# Fitting a nanobody to the RNA-binding domain of ribosomal protein uS4

How can one binder satisfy both greasy side chains and polar backbone? The site on the S4 RNA-binding domain of small ribosomal subunit protein uS4, from Opitutus terrae, sets helical leucines beside a strand flanked by loops. The leucines favor nonpolar cover, while any buried backbone needs hydrogen-bond partners.

Every structure and outcome here is a computed prediction, with nothing measured in a laboratory.

Target: TRLDSVVYLLGLAKSRAAARQFVNHGHIRVNGHKVDIASYNVKAGDEIEVKNSPASRQLATRCLEENRIRNVP

Starting nanobody: QVQLVESGGGLVQAGGSLRLSCAASGRTSSILAMGWFRQAPGKERDIVAAIVWDNGITYYADSVKGRFTISRDNAKNTVYLQMNSLKPEDTAVYYCNAKLEQEYSPDYPSSWGQGTQVTVSS

The predicted pose of the binder on its target:
């Protein structure tokens, strides 16, 4: 499973293109190791992490807020 | 199309544990991922943890890593959040979220639950 697809599916980015850029720019770790290759094969049970930096967190937070498209009453 | 019902919230002392459940019903075969978000008073809704439905790939926010565990039971269409070593800053309404596959759509819409209150007293 491609890392960029996983990032998008988990809701860390609002589009496939944004997820690819998020990975390519070094914002993602897999099992504690930085991975900046969007086609990296993520294995079942792997843990995805967002690099803890102001730029990475701010970008991820903004994408998550924009991905809230339906509120429950 | 997919309805989500959260349960398991409540009041707990700091250091304590709670287990949240979110049961999905309806077109559950469309579920691609599920996760938990939380919103504290006066704050924005933040992701807590998420899991890819078919293969169990997970994500955790830094603030909960090592304390919370997300898991799923595909047969029951239910996702769980085991919350250990709870802190007062974990106090929030916790919302279940599902990413759903839509026919002929490259983007995945979300379904949200009604929320369950978690309060951690010091």
């Amino acid at each position: 499973t491609r890392l960029d697809s996983v990032v998008y599916l988990l809701g860390l980015a609002k589009s496939r293109a944004a997820a690819r850029q998020f990975v390519n720019h070094g914002h993602i770790r897999v099992n504690g190791h930085k991975v900046d290759i969007a086609s990296y094969n993520v294995k079942a049970g792997d843990e995805i992490e967002v690099k803890n930096s102001p730029a990475s967190r701010q970008l991820a937070t903004r994408c998550l807020e924009e991905n809230r498209i339906r509120n429950v009453p | 199309q997919v309805q989500l019902v959260e349960s398991g919230g409540g009041l707990v002392q700091a250091g304590g544990s709670l287990r949240l459940s979110c049961a999905a019903s309806g077109r559950t075969s469309s579920i691609l991922a599920m996760g938990w978000f939380r919103q504290a008073p006066g704050k924005e809704r933040d992701i807590v943890a998420a899991i890819v439905w078919d293969n169990g790939i997970t994500y955790y926010a830094d603030s909960v890593k090592g304390r919370f565990t997300i898991s799923r039971d595909n047969a029951k269409n239910t996702v769980y959040l085991q919350m250990n070593s709870l802190k007062p800053e974990d106090t929030a309404v916790y919302y279940c979220n599902a990413k759903l596959e839509q026919e002929y759509s490259p983007d995945y819409p979300s379904s949200w639950g009604q929320g369950t209150q978690v309060t951690v007293s010091s």

Numbering runs sequentially along each chain, without an antibody scheme. Mutations are always in the binder, and each trial is compared with the reference, the best design so far.

Initially, the binder's CDR1 and CDR2 loops cover target L9 and L10, and CDR2 follows the target's strand. CDR3 reaches target Y8, L9 and R16.

## Trial 1: L32I/I57L

Is L32I/I57L predicted to bind better or worse than the reference? Worse, so the reference stays.

Binder L32 rests on target L9, while binder I57 nestles among target V6, V42, K43 and I48. The variant has no reliable pose. Both mutations only move a branch point, suggesting that shape matters at one or both positions.

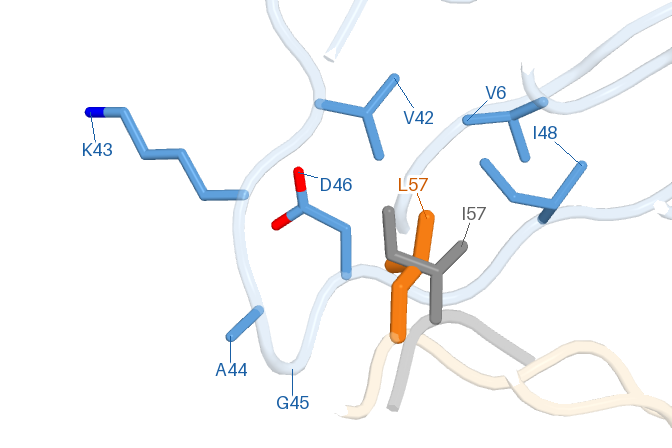
I57L near target V6, V42, K43 and I48, with the old side chain gray, the new one orange and target residues blue. Each close-up shows one of several predicted models, with close polar atoms joined by dashes; the discussion ignores those that don't recur across predictions.

## Trial 2: D107P/S110G

Is D107P/S110G worse at binding in the model? No, they are comparable, and the reference stays.

Proline gives up binder D107's hydrogen bond to target Y8, and position 110 makes no lasting contact either way. New contacts, from binder F37 to target L64 and binder K99 to target Y8, may compensate.

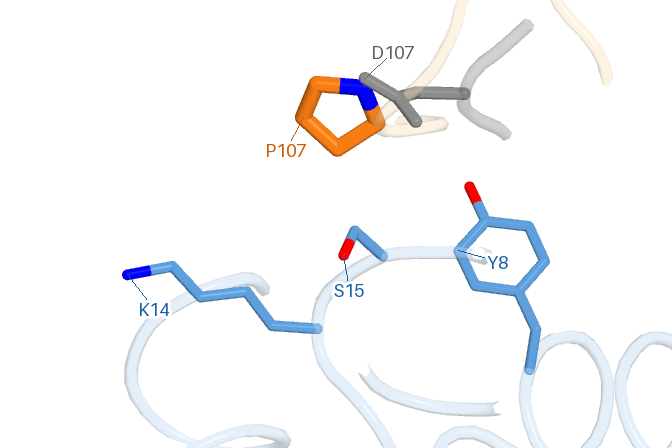
D107P near target Y8, K14 and S15.

## Trial 3: I57N/Y104F

Does I57N/Y104F bring stronger predicted binding? No, it roughly matches the reference, which is kept.

Binder N57 still touches target V6 and hydrogen-bonds to the backbone of target K43 and D46, apparently trading nonpolar packing for polar bonds. Neither aromatic residue at 104 holds a contact.

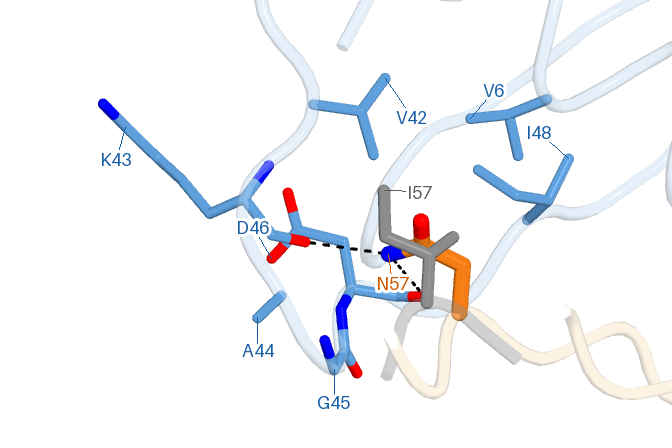
I57N near target V6, K43 and D46.

## Trial 4: N55V/P106W

Does N55V/P106W strengthen or weaken the modelled complex? It weakens it and is discarded.

Valine lacks the amide of binder N55, which hydrogen-bonds to target T1. Tryptophan adds bulk where binder P106 only grazes target Y8 and R16. No dependable pose emerges, and either mutation could be responsible.

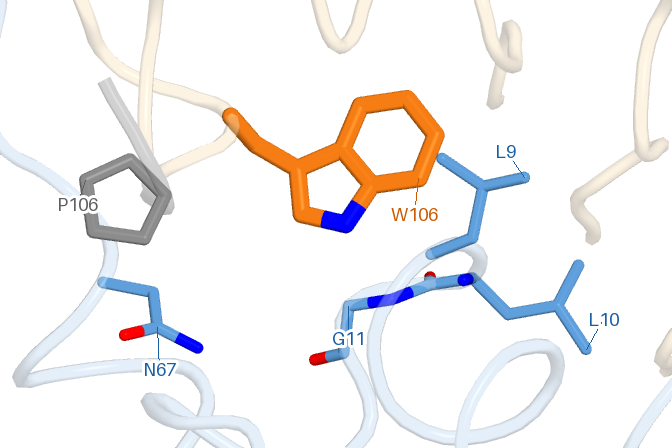
P106W, laid onto the earlier pose, near target L9, L10 and G11.

## Trial 5: I51L/D107E

Is I51L/D107E likely to hurt the interaction? No, it is predicted to stay about the same, so the reference stands.

Binder position 51 only brushes target L10 with either residue. The longer E107 loses the hydrogen bond to target Y8 and skims target N71, so that bond appears dispensable.

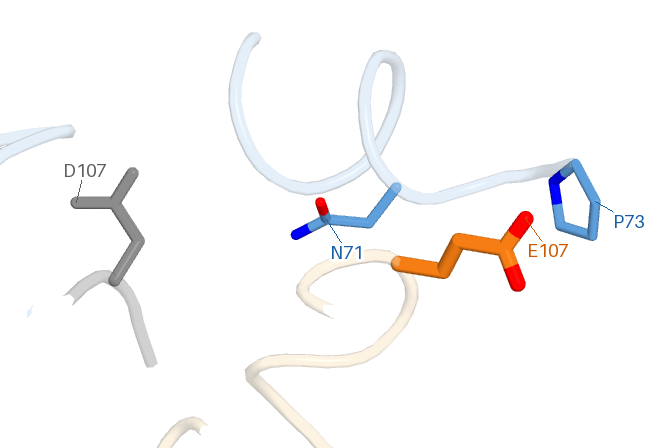
D107E near target N71 and P73, with the old binder laid onto the new pose.

## Trial 6: T58R/E101R

Should T58R/E101R bind better or worse, by prediction? Better, and it becomes the reference.

Binder R58 keeps threonine's backbone pairing with target D46 and I48, and its long side chain adds a hydrogen bond to the backbone of target G45. That plausibly helps, but the pose also shifts, and the charge reversal at 101 could contribute without steady contact.

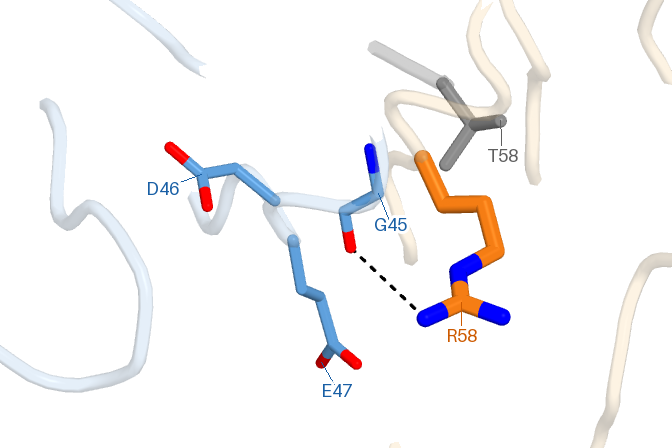
T58R near target G45, D46 and E47.

## Trial 7: I57L/Y108I

Is I57L/Y108I predicted to be the poorer binder? Yes, by far, and it is dropped.

Binder Y108 lies against target Y8 and L9 and hydrogen-bonds to target R16. Isoleucine offers neither ring nor hydroxyl. However, I57L has now accompanied an unresolved pose twice, so Y108I cannot take the blame alone.

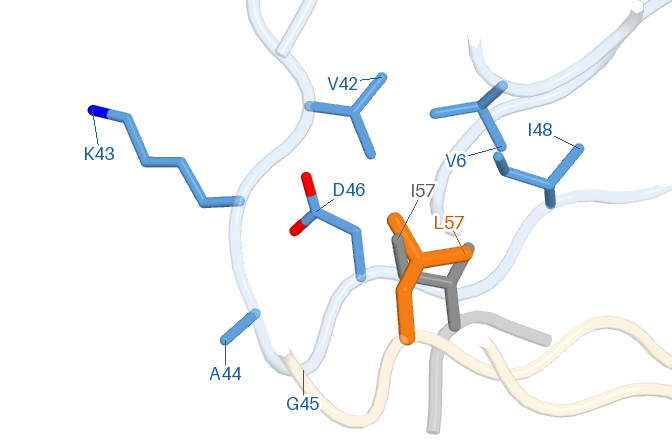
I57L near target V6, V42, K43 and I48.

## Trial 8: Y59A/K99Q

Does Y59A/K99Q yield stronger computed binding? Yes, and this is the new reference.

Binder Y59 spreads across target L10, L12 and I48 through V50, whereas alanine rests only on I48. The pose shifts, and binder Y60 pairs its backbone with target I48 and V50, perhaps because the strands can now approach more closely.

Binder K99 hardly reaches the target, but neutral Q99 lies against target L9 and L10 and hydrogen-bonds to L9's backbone. Either mutation may drive the gain, which comes despite binder R58 losing its bond to target G45 and binder D62 nearing the like-charged target E49.

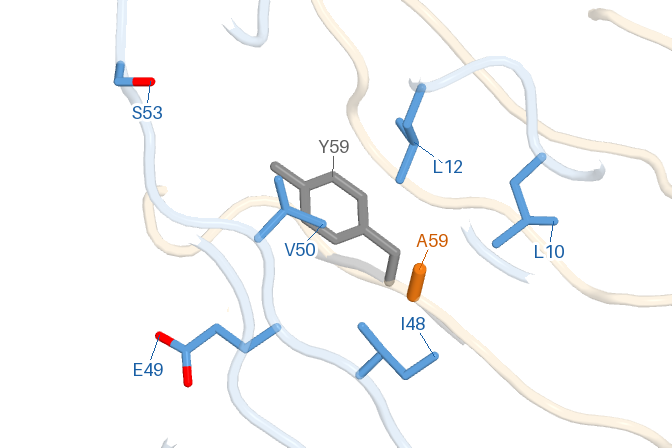
Y59A near target L10, L12, I48 and V50.

## Trial 9: G56A/A59W

Does G56A/A59W tighten or loosen the predicted complex? It loosens it greatly and is set aside.

Binder G56 only skims target G45 and D46, while binder A59 sits against target I48. No reliable pose remains. Tryptophan may wedge the paired strands apart, though alanine could also restrict the loop.

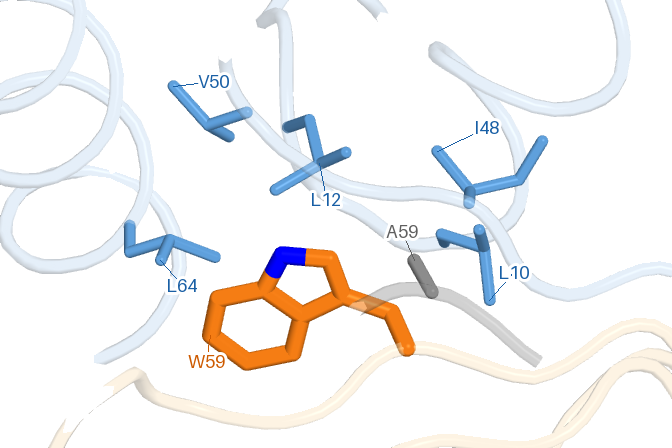
A59W near target L10, L12, I48 and V50.

## Trial 10: G56D/P109E

Might G56D/P109E harm the interaction? No, it is predicted to help, and it becomes the reference.

Binder D56 grazes target G45 and D46 just as glycine does, and position 109 has no lasting contact before or after. Binder Q99 even loses its packing against target L10. The contacts do not explain this gain.

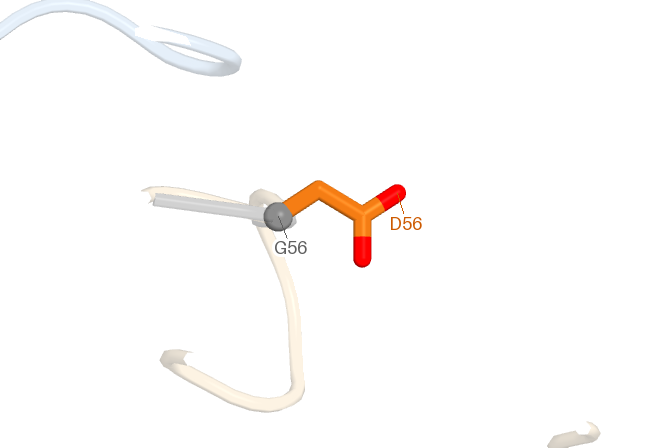
G56D, with no target residue close enough to be drawn.

## Trial 11: I51T/Q99V

Is binding expected to improve or drop with I51T/Q99V? It drops, and the reference stays.

Position 51 remains marginal to target L10. Valine has no amide to replace binder Q99's hydrogen bond to the backbone of target L9, and scarcely reaches that residue. This is a plausible cause, although binder N55 also releases target A44 and G45.

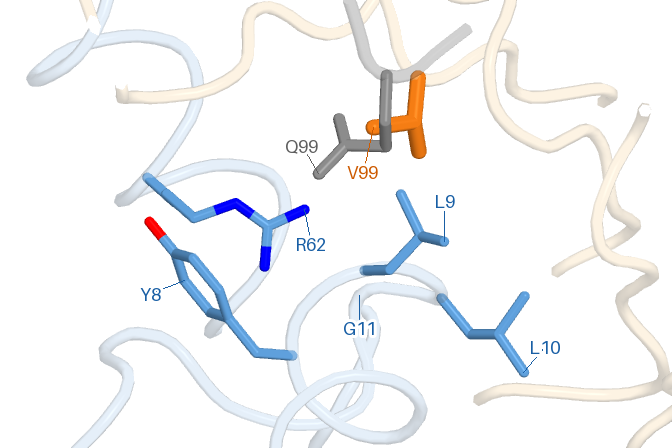
Q99V near target Y8, L9, L10 and G11.

## Trial 12: E109Y/S110I

Is E109Y/S110I worse at binding, as modelled? Yes, so it is not kept.

Neither original residue holds a contact. Binder Y109 now brushes target N71, and binder I110 and W112 meet target L64. Binder Q99 loses its hydrogen bond to target L9, which may outweigh the added peripheral packing.

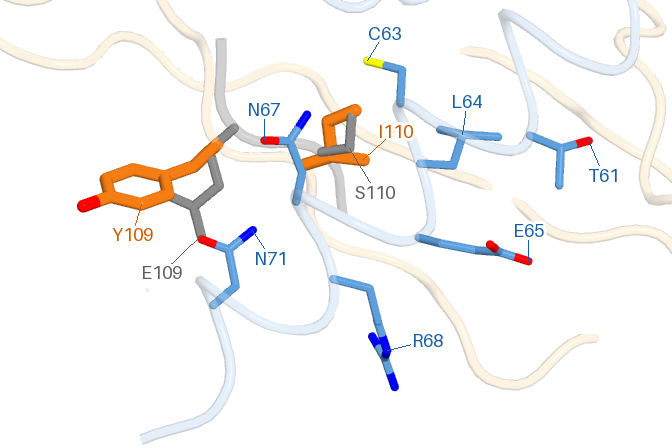
E109Y/S110I near target L64, N67, R68 and N71.

## Trial 13: A59G/D107S

Does A59G/D107S produce stronger predicted binding? No, binding weakens, and the reference stands.

Glycine removes the methyl group that rests on target I48, and serine loses the hydrogen bond to target Y8. Since earlier variants tolerate losing that bond, the missing methyl, or a floppier binder strand, is the likelier cause.

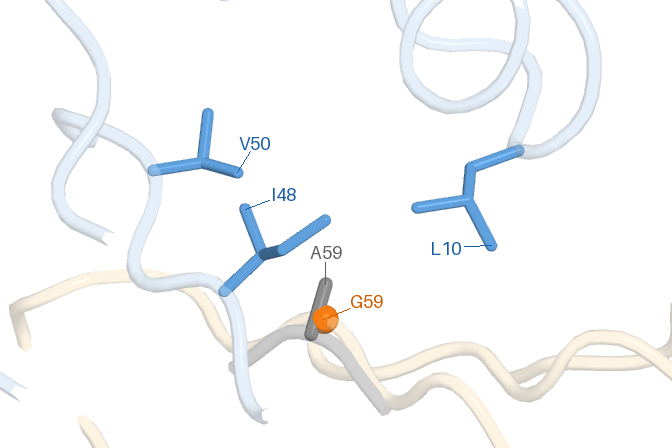
A59G near target L10, I48 and V50.

## Trial 14: D56A/Q102R

Does D56A/Q102R strengthen or weaken the computed complex? Neither, and the reference is retained.

Binder position 56 still just skims target G45 and D46, and position 102 stays out of steady contact. Aspartate at 56 therefore looks unnecessary, and alanine's tolerance here points toward A59W in trial 9.

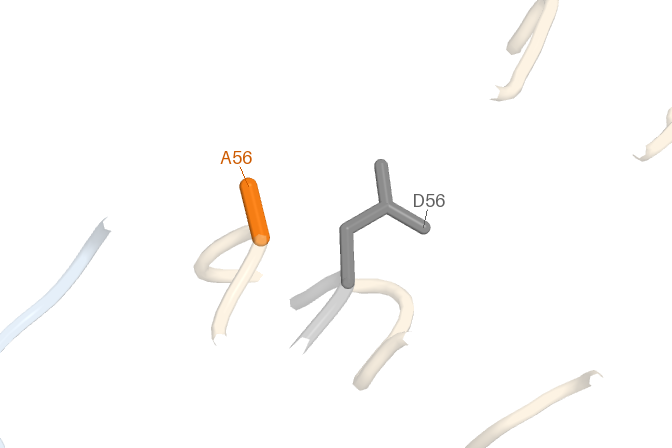
D56A, with no target residue near enough to be drawn.

## Trial 15: E109D/S110G

Is E109D/S110G likely to hurt the interaction? Yes, the prediction is far worse, and it is discarded.

Unlike glutamate, binder D109 forms a salt bridge with target K14, while position 110 remains out of contact. But the pose shifts, binder Q99 leaves target L9, and binder P106 loses a backbone hydrogen bond to target R16. The new bridge seems poor compensation for these losses.

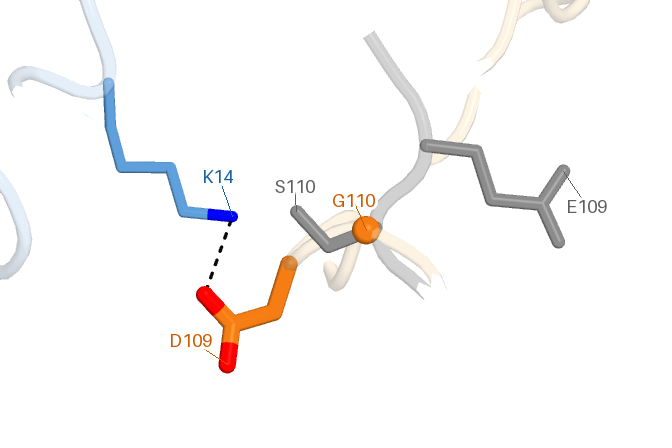
E109D/S110G near target K14, with the old binder laid onto the new pose.

## Trial 16: A59W/Y108D

Is A59W/Y108D predicted to bind better or worse? Much worse, so the reference stays.

Tryptophan again replaces the small side chain facing target I48, while aspartate puts a charge where binder Y108 covers target Y8 and L9. Crowding or lost aromatic packing could each explain why no credible pose forms.

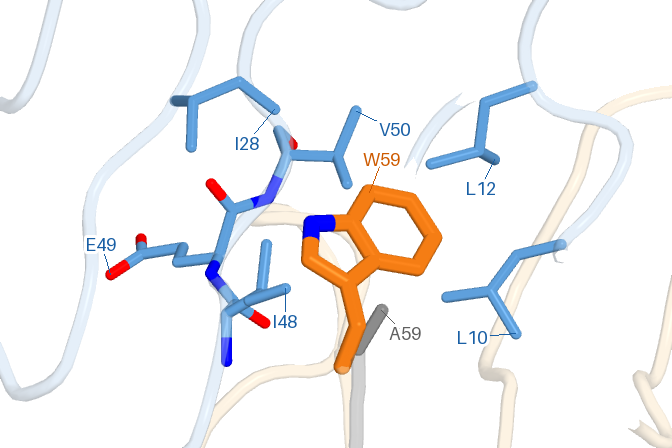
A59W, laid onto the earlier pose, near target L10, L12, I48 and V50.

## Trial 17: V52L/N55M

Is V52L/N55M the weaker binder in the model? Yes, and it is dropped.

Binder M55 keeps the backbone bond to target G45 and extends its packing from target A44 to T1 and K43. Yet binder L52 loses valine's contact with target L10, and binder A33 leaves target L9. Poorer cover of these leucines may outweigh the gains.

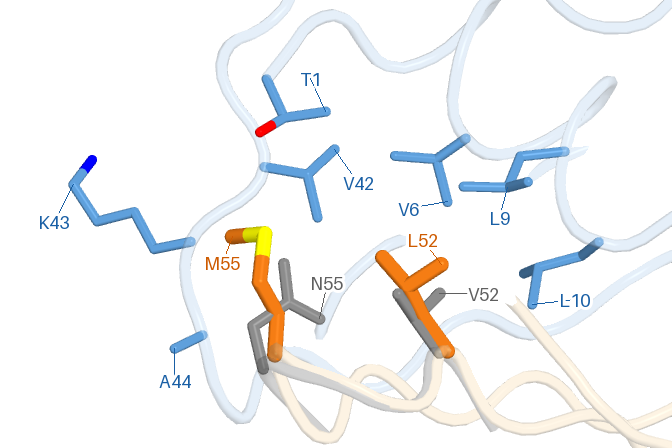
V52L/N55M near target T1, L9, L10, K43 and A44.

## Trial 18: I57W/D107V

Does I57W/D107V give stronger predicted binding? No, it is far weaker, and the reference stands.

Binder W57 reaches target T1 and A44 and hydrogen-bonds to the backbone of target K43, but leaves target I48. Valine cannot maintain the hydrogen bond to target Y8. The pose shifts, breaking the backbone bonds from binder N55 to target G45 and binder R58 to target D46. The bulky ring probably displaces CDR2.

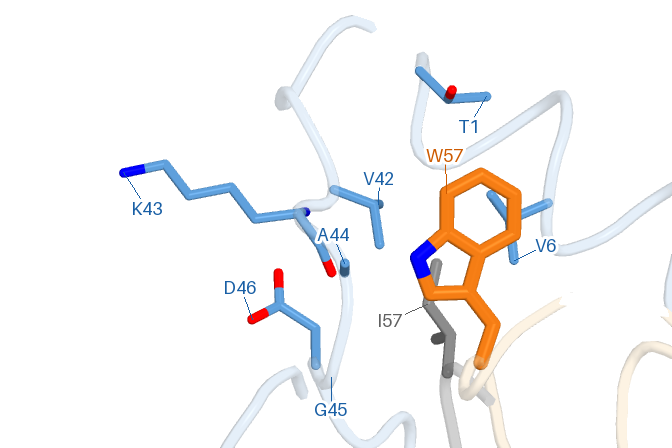
I57W near target T1, V6, K43, A44 and G45.

## What this target wants

The best design comes from trial 10 and carries G56D/T58R/Y59A/K99Q/E101R/P109E. It is predicted to bind far better than the start, with moderate confidence in its interface.

Final nanobody: QVQLVESGGGLVQAGGSLRLSCAASGRTSSILAMGWFRQAPGKERDIVAAIVWDNDIRAYADSVKGRFTISRDNAKNTVYLQMNSLKPEDTAVYYCNAQLRQEYSPDYESSWGQGTQVTVSS

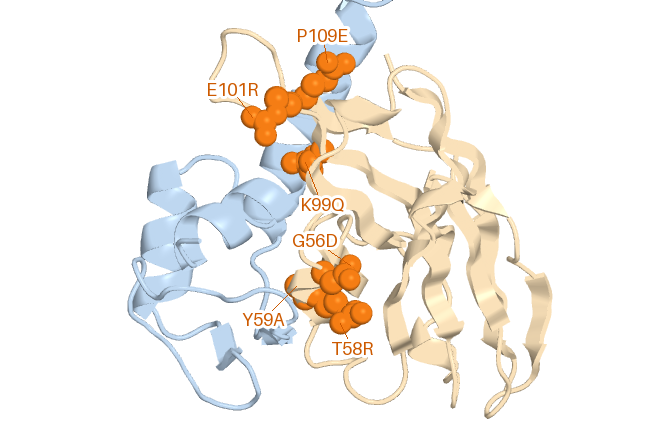
The whole final complex, with the target pale blue, the binder pale orange and side chains that differ from the start as orange spheres.

The predictions favor backbone pairing along target G45 through V50, supplied by binder N55, R58, Y60 and D62, with binder K65 forming a salt bridge to target E47. They prefer alanine at binder 59, facing target I48, and isoleucine at 57, where asparagine also appears tolerated.

Target L9 and L10 seem best covered by compact nonpolar residues: binder L32, A33, A50 and V52. The predictions also favor glutamine at binder 99, bonding to target L9's backbone, and tyrosine at 108, against target Y8 and L9. Binder 56 and 107 look more forgiving.

Because mutations come in pairs, these preferences remain inferences. The predictions discourage leucine or tryptophan at binder 57, tryptophan or glycine at 59, and new peripheral contacts that cost the backbone hydrogen bonds or the cover over the target's leucines.